Editing a minibinder against a Roadblock/LAMTOR2 domain

The site on this Roadblock/LAMTOR2 domain-containing protein posed a problem of mixed chemistry. Greasy side chains lay close to acidic ones, so a binder had to cover the former without stranding the charges of the latter. All structures and binding effects here were predicted from modelled interfaces, and none was measured.

Target sequence: MEKLPNIKRLTEILKNYFKEFDGILGVAICDREGFIIASEFKEGNDNESDSVIGAISAILDNYIDRIKSEFGSQGNFFNITSTGDRKFAFCSHGPQSILTTVADQSISDISLKVYSEHIAGKVELILEGNEEVSPKIPEIIKALAPL

Starting design, an 86-residue helical minibinder: MSLEELENKALYYFLKARRILHKLRKKYGVVPGGIKEARNANKRYRKARKEGISKKEFRKIVESYLKFLKELVKLWGKLLEKYEKQ

Computed backbone of the complex, before any changes:
């Protein structure tokens, strides 16, 4: 294989995602079996290990595969699980990975979906060895996150 | 080979191994040996990367991890080949 994934660019994308939105507490890229590829978490704002998030992502992926199988559905998925103080967004936007975002309640579900799908799409391209993917968050995406 | 290139190669083999594992589990219902070792190797690599240890020490960890991942791809790939032939 001549095209390699780029861990530095994955890390940059996660840091930019984390930096641009105050309500994001942590983000992780997992493979489809729940192994962590990369993660970024705010110090003091998240007690969960990324290994636990990976395991939950894999369980959810199986659950969604079951739903898809029963209803003849295919493709990507997006799921938000909301607890009393947090939102956990799980996003598949390609075949290799699941992007998990841990957020507080200040970020709307619609904004979280738009962010997650954008970032997860870039992650998949980088994992495929695409060298032209920008790690920067487009202004139009940032505009979807009013204070 | 640069440290960045070594890490990118490790990620390449990691993804290859994980695709093989995913197919074994989803298509054939097979749970191969070595999953715990793979999890531990991945955790050790990620911890070392996060802690910012010296480049010399980190390079040794990445080289060891890459070697492990190449073997994992070989072992799991052989097993997958067996089930695909039926």
């Amino acid at each position: 294989m001549e095209k390699l994934p780029n861990i530095k660019r994955l890390t940059e994308i996660l840091k930019n995602y984390f930096k641009e939105f105050d309500g994001i507490l942590g983000v992780a890229i997992c493979d489809r079996e729940g192994f962590i590829i990369a993660s970024e978490f705010k110090e003091g704002n998240d007690n969960e290990s990324d290994s636990v998030i990976g395991a939950i992502s894999a369980i959810l992926d199986n659950y969604i595969d079951r739903i898809k199988s029963e209803f003849g559905s295919q493709g990507n998925f997006f799921n938000i699980t909301s607890t009393g103080d947090r939102k956990f967004a799980f996003c598949s936007h390609g075949p290799q990975s699941i992007l998990t975002t841990v957020a507080d309640q200040s970020i709307s579900d619609i904004s979280l979906k738009v962010y997650s799908e954008h970032i997860a799409g870039k992650v998949e391209l980088i994992l495929e060895g695409n060298e032209e993917v920008s790690p920067k968050i487009p202004e139009i995406i940032k505009a979807l996150a009013p204070l | 080979m640069s440290l960045e290139e070594l890490e990118n190669k490790a990620l390449y083999y990691f993804l290859k191994a994980r695709r093989i594992l995913h197919k074994l589990r989803k298509k054939y219902g097979v749970v191969p040996g070595g999953i715990k070792e793979a999890r531990n190797a991945n955790k050790r690599y990620r911890k070392a990367r996060k802690e910012g240890i010296s480049k010399k020490e980190f390079r040794k960890i990445v080289e060891s991890y890459l070697k492990f991942l190449k073997e994992l791809v070989k072992l799991w790939g052989k097993l997958l080949e067996k089930y695909e032939k039926q």

Each trial edited the parent sequence, meaning the best design so far, and was compared with it. Edited positions always belong to the binder.

Trial 1 combined K9R and A38Q. K9 in helix 1 had grazed target L4, and A38 in helix 2 had rested on target F35. The variant's predicted affinity was roughly maintained. R9 settled against L4 while Q38 only brushed F35, possibly an even trade. Neither edit was kept.

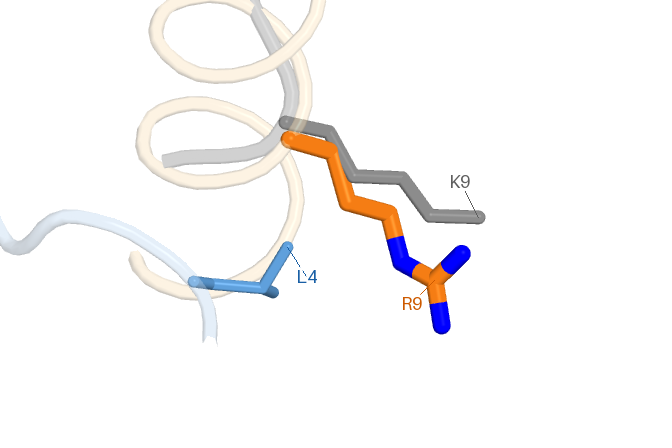
K9R beside target L4, with the old side chain gray, the new one orange and target residues blue. Throughout, dashed lines are the polar contacts of just the one model drawn; the discussion ignores those that don't recur across predictions.

Trial 2 made L15D and R49K. L15 had sat against target P5 and L127, while R49 had touched target I7 and hydrogen-bonded to T11. The edits greatly weakened the modelled association and were dropped. Both positions lost their contacts and the binder shifted. A carboxylate probably suited the nonpolar patch poorly, and lysine may have lacked arginine's reach.

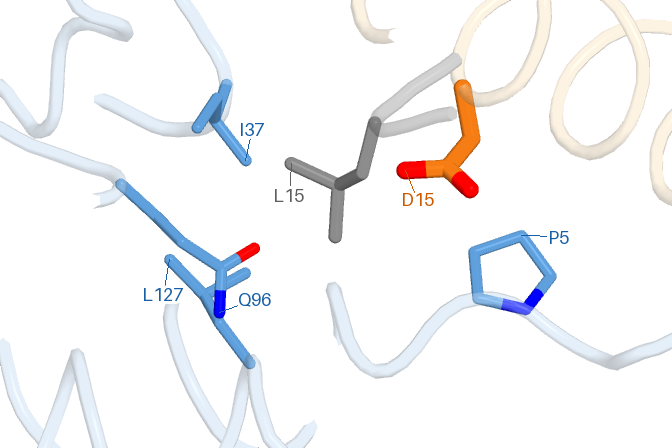
L15D with target P5, I37, Q96 and L127.

Trial 3 made R18Q and L21K. R18 had lain against target F35 and formed a salt bridge with D31, and L21 had touched target E33. Predicted affinity went up, and this variant became the parent sequence. Q18 hydrogen-bonded to D31 and still covered F35, K21 formed a salt bridge with E33, and binder R25 gained a hydrogen bond to target N62. Giving E33 a charged partner in place of leucine plausibly helped, though neither edit was tested alone.

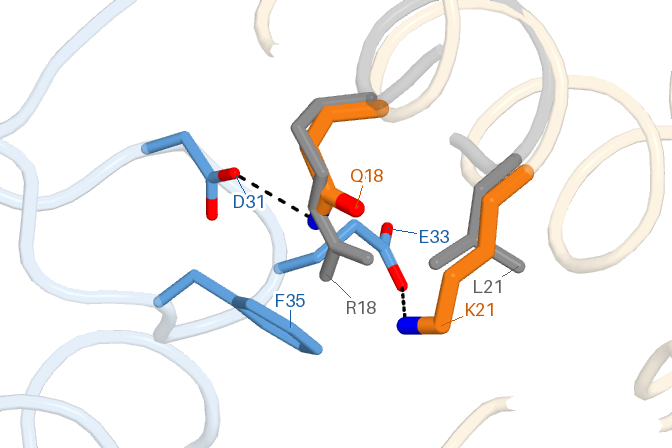
R18Q and L21K with target D31, E33 and F35.

Trial 4 made L15I and R39Q, at residues that had touched target P5 and L127, and target F35, respectively. The computed interface was poorer, so the parent sequence stayed. Both new residues kept the same partners, leaving the decline unexplained by the contacts.

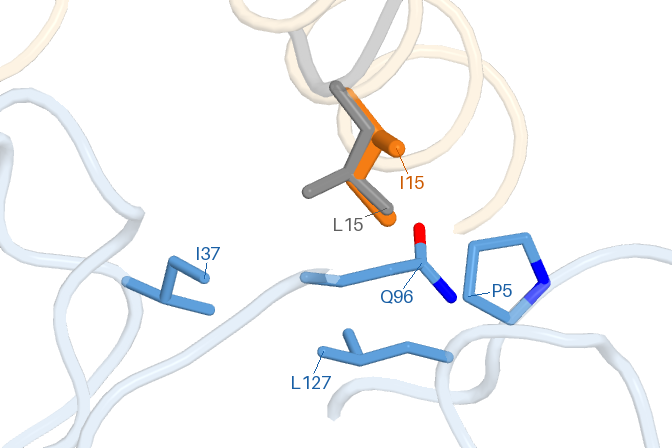
L15I with target P5, I37, Q96 and L127.

Trial 5 made Y45H and R46V. Y45 had skimmed target I7, and R46 had leaned on target I36 while pairing with D50. Expected affinity held about steady, and the edits were not adopted. H45 made no lasting contact and V46 kept only I36. Binder K50 took over the salt bridge to target D50, which may have cushioned the loss.

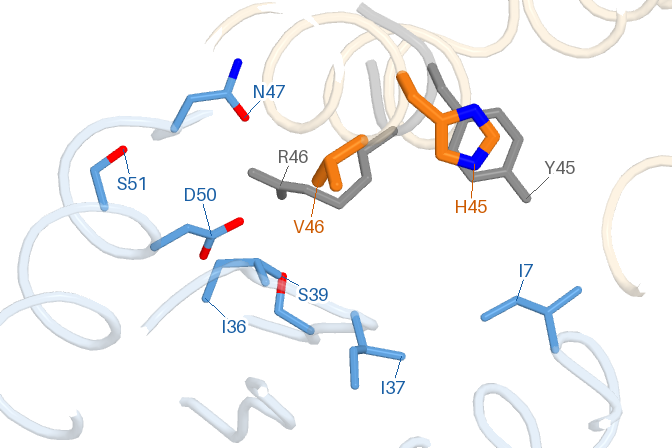
R46V and Y45H with target I7, I36, D50 and nearby residues.

Trial 6 made R19F and R25S. R19 had hydrogen-bonded to target Q96, and R25 had engaged target E33 and N62. The pair weakened the predicted association and was discarded. Neither replacement held a contact, probably because phenylalanine cannot donate a hydrogen bond and serine is short and uncharged.

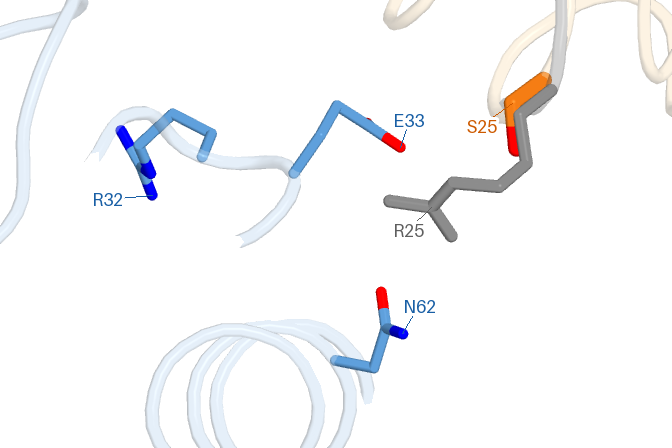
R25S with target R32, E33 and N62.

Trial 7 made Y12H and R39W. Y12 had covered target E2, L4 and P5, with a hydrogen bond to E2, and R39 had rested on target F35. The affinity prediction was essentially flat, and the parent sequence stood. H12 preserved tyrosine's contacts, while W39 kept F35 and reached target S51. Both positions seemed to tolerate a flat ring.

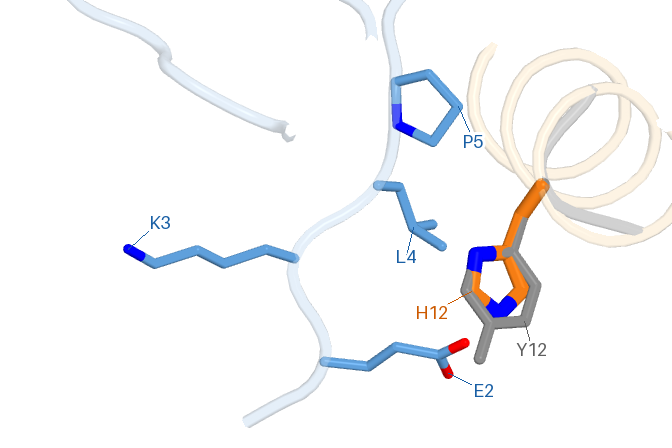
Y12H with target E2, K3, L4 and P5.

Trial 8 made N8L and H22F. N8 had nestled along target L4, P5 and N6 and hydrogen-bonded to the I7 backbone, while H22 had hydrogen-bonded to target E33. The modelled interface was far worse, and the edits were rejected. The binder could not be placed reliably. Removing both hydrogen-bonding side chains was a likely cause, but their shares could not be separated.

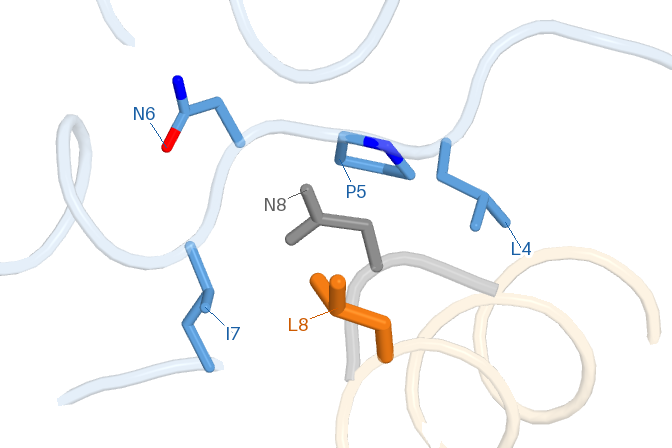
N8L with target L4, P5, N6 and I7.

Trial 9 paired K9R with W76R. K9 had only grazed target L4, and W76 in helix 3 had no stable target contact. Predicted affinity increased, and the parent sequence took on both edits. R9 lay against L4, while R76 remained off the interface. Because K9R had made the same contact in trial 1 without a net gain, the contacts did not settle which edit helped.

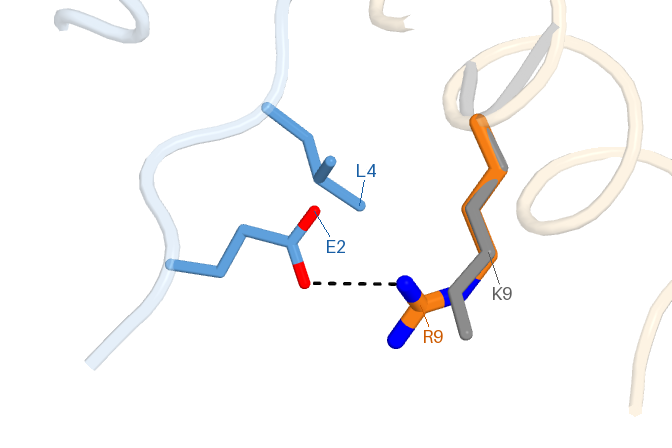
K9R with target E2 and L4.

Trial 10 made Q18R and A38Q. Q18 had hydrogen-bonded to target D31 and touched F35, which A38 just brushed. The edits sharply weakened the computed association and were not kept. R18 formed salt bridges with D31 and E33, and Q38 met F35, but binder H22 lost E33 and R25 lost target N62. Arginine may have crowded the polar network around E33, although A38Q could have contributed.

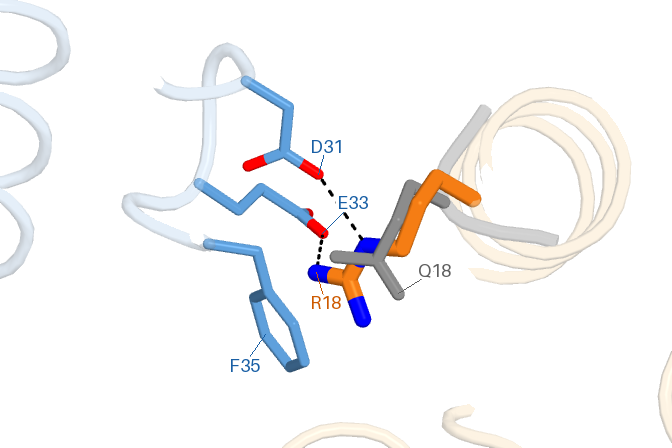
Q18R with target D31, E33 and F35.

Trial 11 made E4A and K26V. E4 had marginal contact with target N6 and K8, whereas K26 had hydrogen-bonded to target N62 and paired with D65. Predicted affinity went down, leaving the parent sequence in place. Neither new residue engaged the target, and the lost lysine interactions seemed the likelier cost.

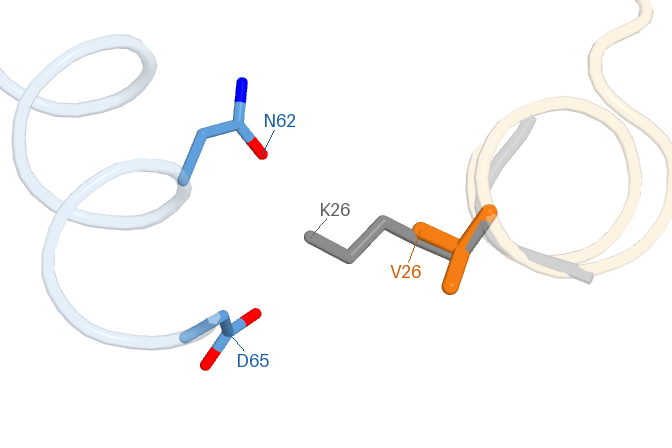
K26V with target N62 and D65.

Trial 12 made Y12D and K47I. Y12 had covered target E2, L4 and P5, and K47 had skimmed target N47. The modelled interface was less favorable, and the pair was dropped. I47 stayed peripheral, D12 made no lasting contact, and binder N8 slipped off L4 and P5. Unlike histidine, aspartate offered no ring, and it may have been repelled by E2.

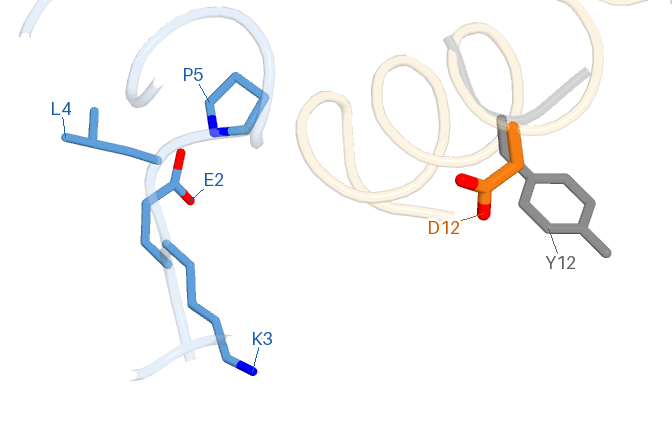
Y12D with target E2, K3, L4 and P5.

Trial 13 made I35L and R46Y. I35 had grazed target F35, while R46 had touched target I36, hydrogen-bonded to N47 and paired with D50. Expected affinity decreased, so neither edit was retained. L35 lost touch with the target. Y46 lay on I36 and I37 and bonded to the I37 backbone, but gave up N47 and D50. Unlike in trial 5, no lysine picked up the salt bridge, which may explain the difference.

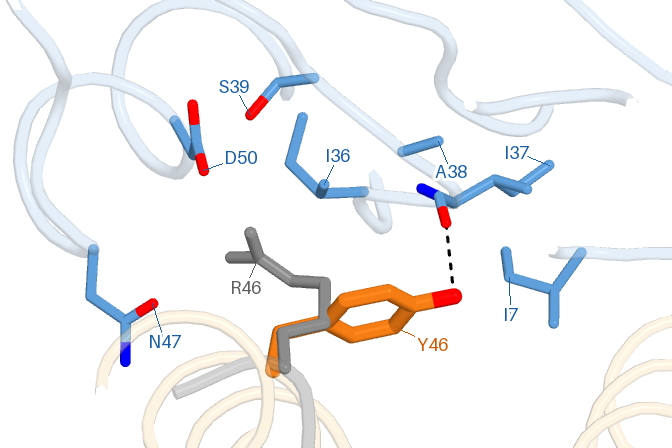
R46Y with target I36, I37, N47, D50 and nearby residues.

Trial 14 made I35E and K50Y. I35 had brushed target F35, and K50 had touched target N45 and hydrogen-bonded to the side chain and backbone of S39. The predicted association barely changed, and the parent sequence remained. E35 stayed marginal, while Y50 rested on target G44 and N45 and bonded to the N45 backbone, apparently exchanging one foothold for another.

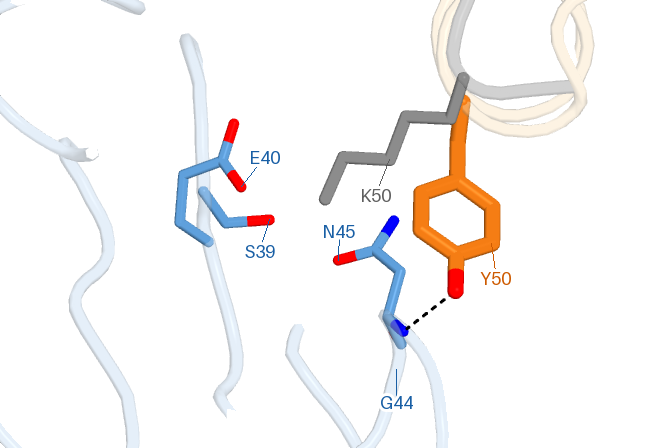
K50Y with target S39, E40, G44 and N45.

Trial 15 made Y45K and K50E. Y45 had skimmed target I7, and K50 had held target S39 and N45. Predicted affinity fell steeply, and the edits were discarded. Neither position kept a contact, and binder E7, N8 and Q18 also lost packing. Glutamate cannot donate hydrogen bonds as lysine and tyrosine can, and it may have been repelled by target D50, though Y45K could share the blame.

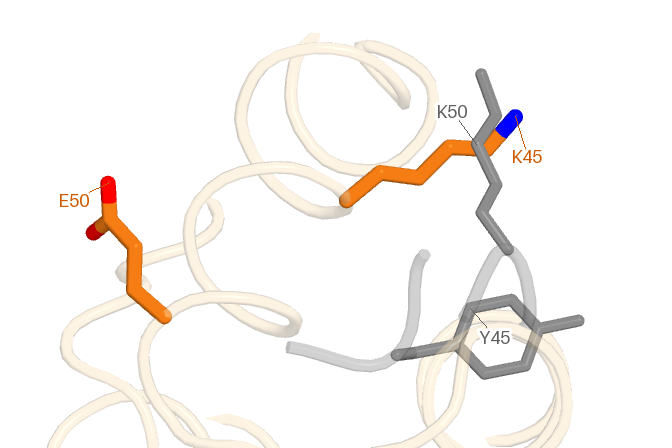
K50E and Y45K, with the old binder laid onto the new pose and no target residue close enough to draw.

Trial 16 made L11V and R49F. L11 had sat against target P5 and I7, and R49 had touched target I7 and hydrogen-bonded to T11. The computed interface was worse, and the parent sequence stayed. The nonpolar partners of both were retained, but the T11 bond vanished and binder L15 came off P5. The missing donor or valine's shorter reach could have been responsible.

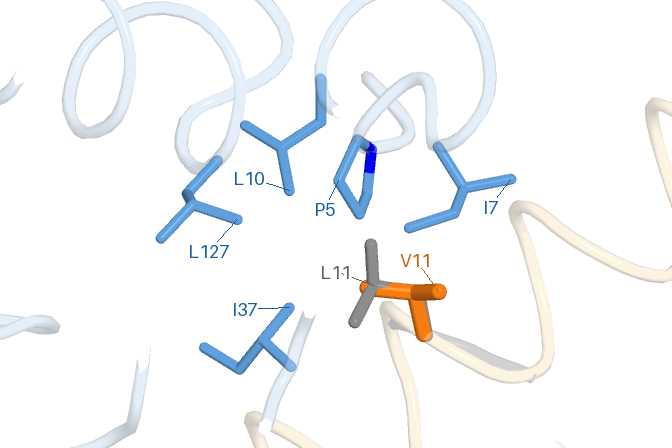
L11V with target P5, I7, L10, I37 and L127.

Trial 17 made L11W and K43H. L11 had fitted against target P5 and I7, while K43 had grazed target S51. Predicted affinity dropped greatly, and the edits were rejected. No dependable binding arrangement emerged. Since K43 was peripheral, the likelier explanation was that tryptophan was too bulky for leucine's place.

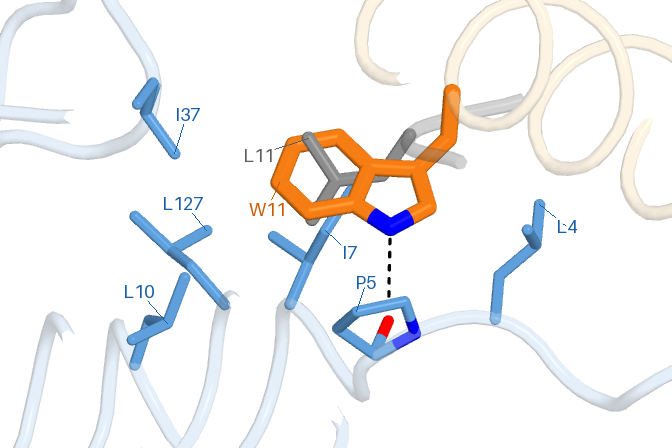
L11W with target L4, P5, I7, L10, I37 and L127.

The best design was the trial 9 variant, carrying K9R, R18Q, L21K and W76R. It had a confidently modelled interface and was predicted to bind far better than the start.

Final sequence: MSLEELENRALYYFLKAQRIKHKLRKKYGVVPGGIKEARNANKRYRKARKEGISKKEFRKIVESYLKFLKELVKLRGKLLEKYEKQ

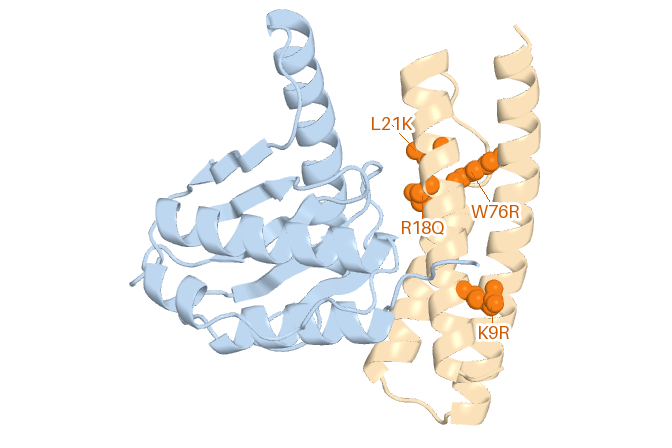
The final complex, target pale blue and binder pale orange, with side chains that differ from the start as orange spheres.

With the caveat that every edit came paired, the predictions favored a helix 1 that matched two surfaces. Against the target's N-terminal stretch, they favored leucines at binder positions 11 and 15, a ring at 12, and N8 to bond with the backbone. Against target D31, E33, N62 and D65, they favored neutral Q18 alongside K21, H22, R25 and K26. On helix 2, they favored R49 for target T11, a positive partner for target D50 such as R46, and a long hydrogen-bond donor at 50. They disfavored acids at binder positions 12, 15 and 50, tryptophan at 11, arginine at 18 beside K21, and stripping the hydrogen-bonding groups from 8 and 22 together.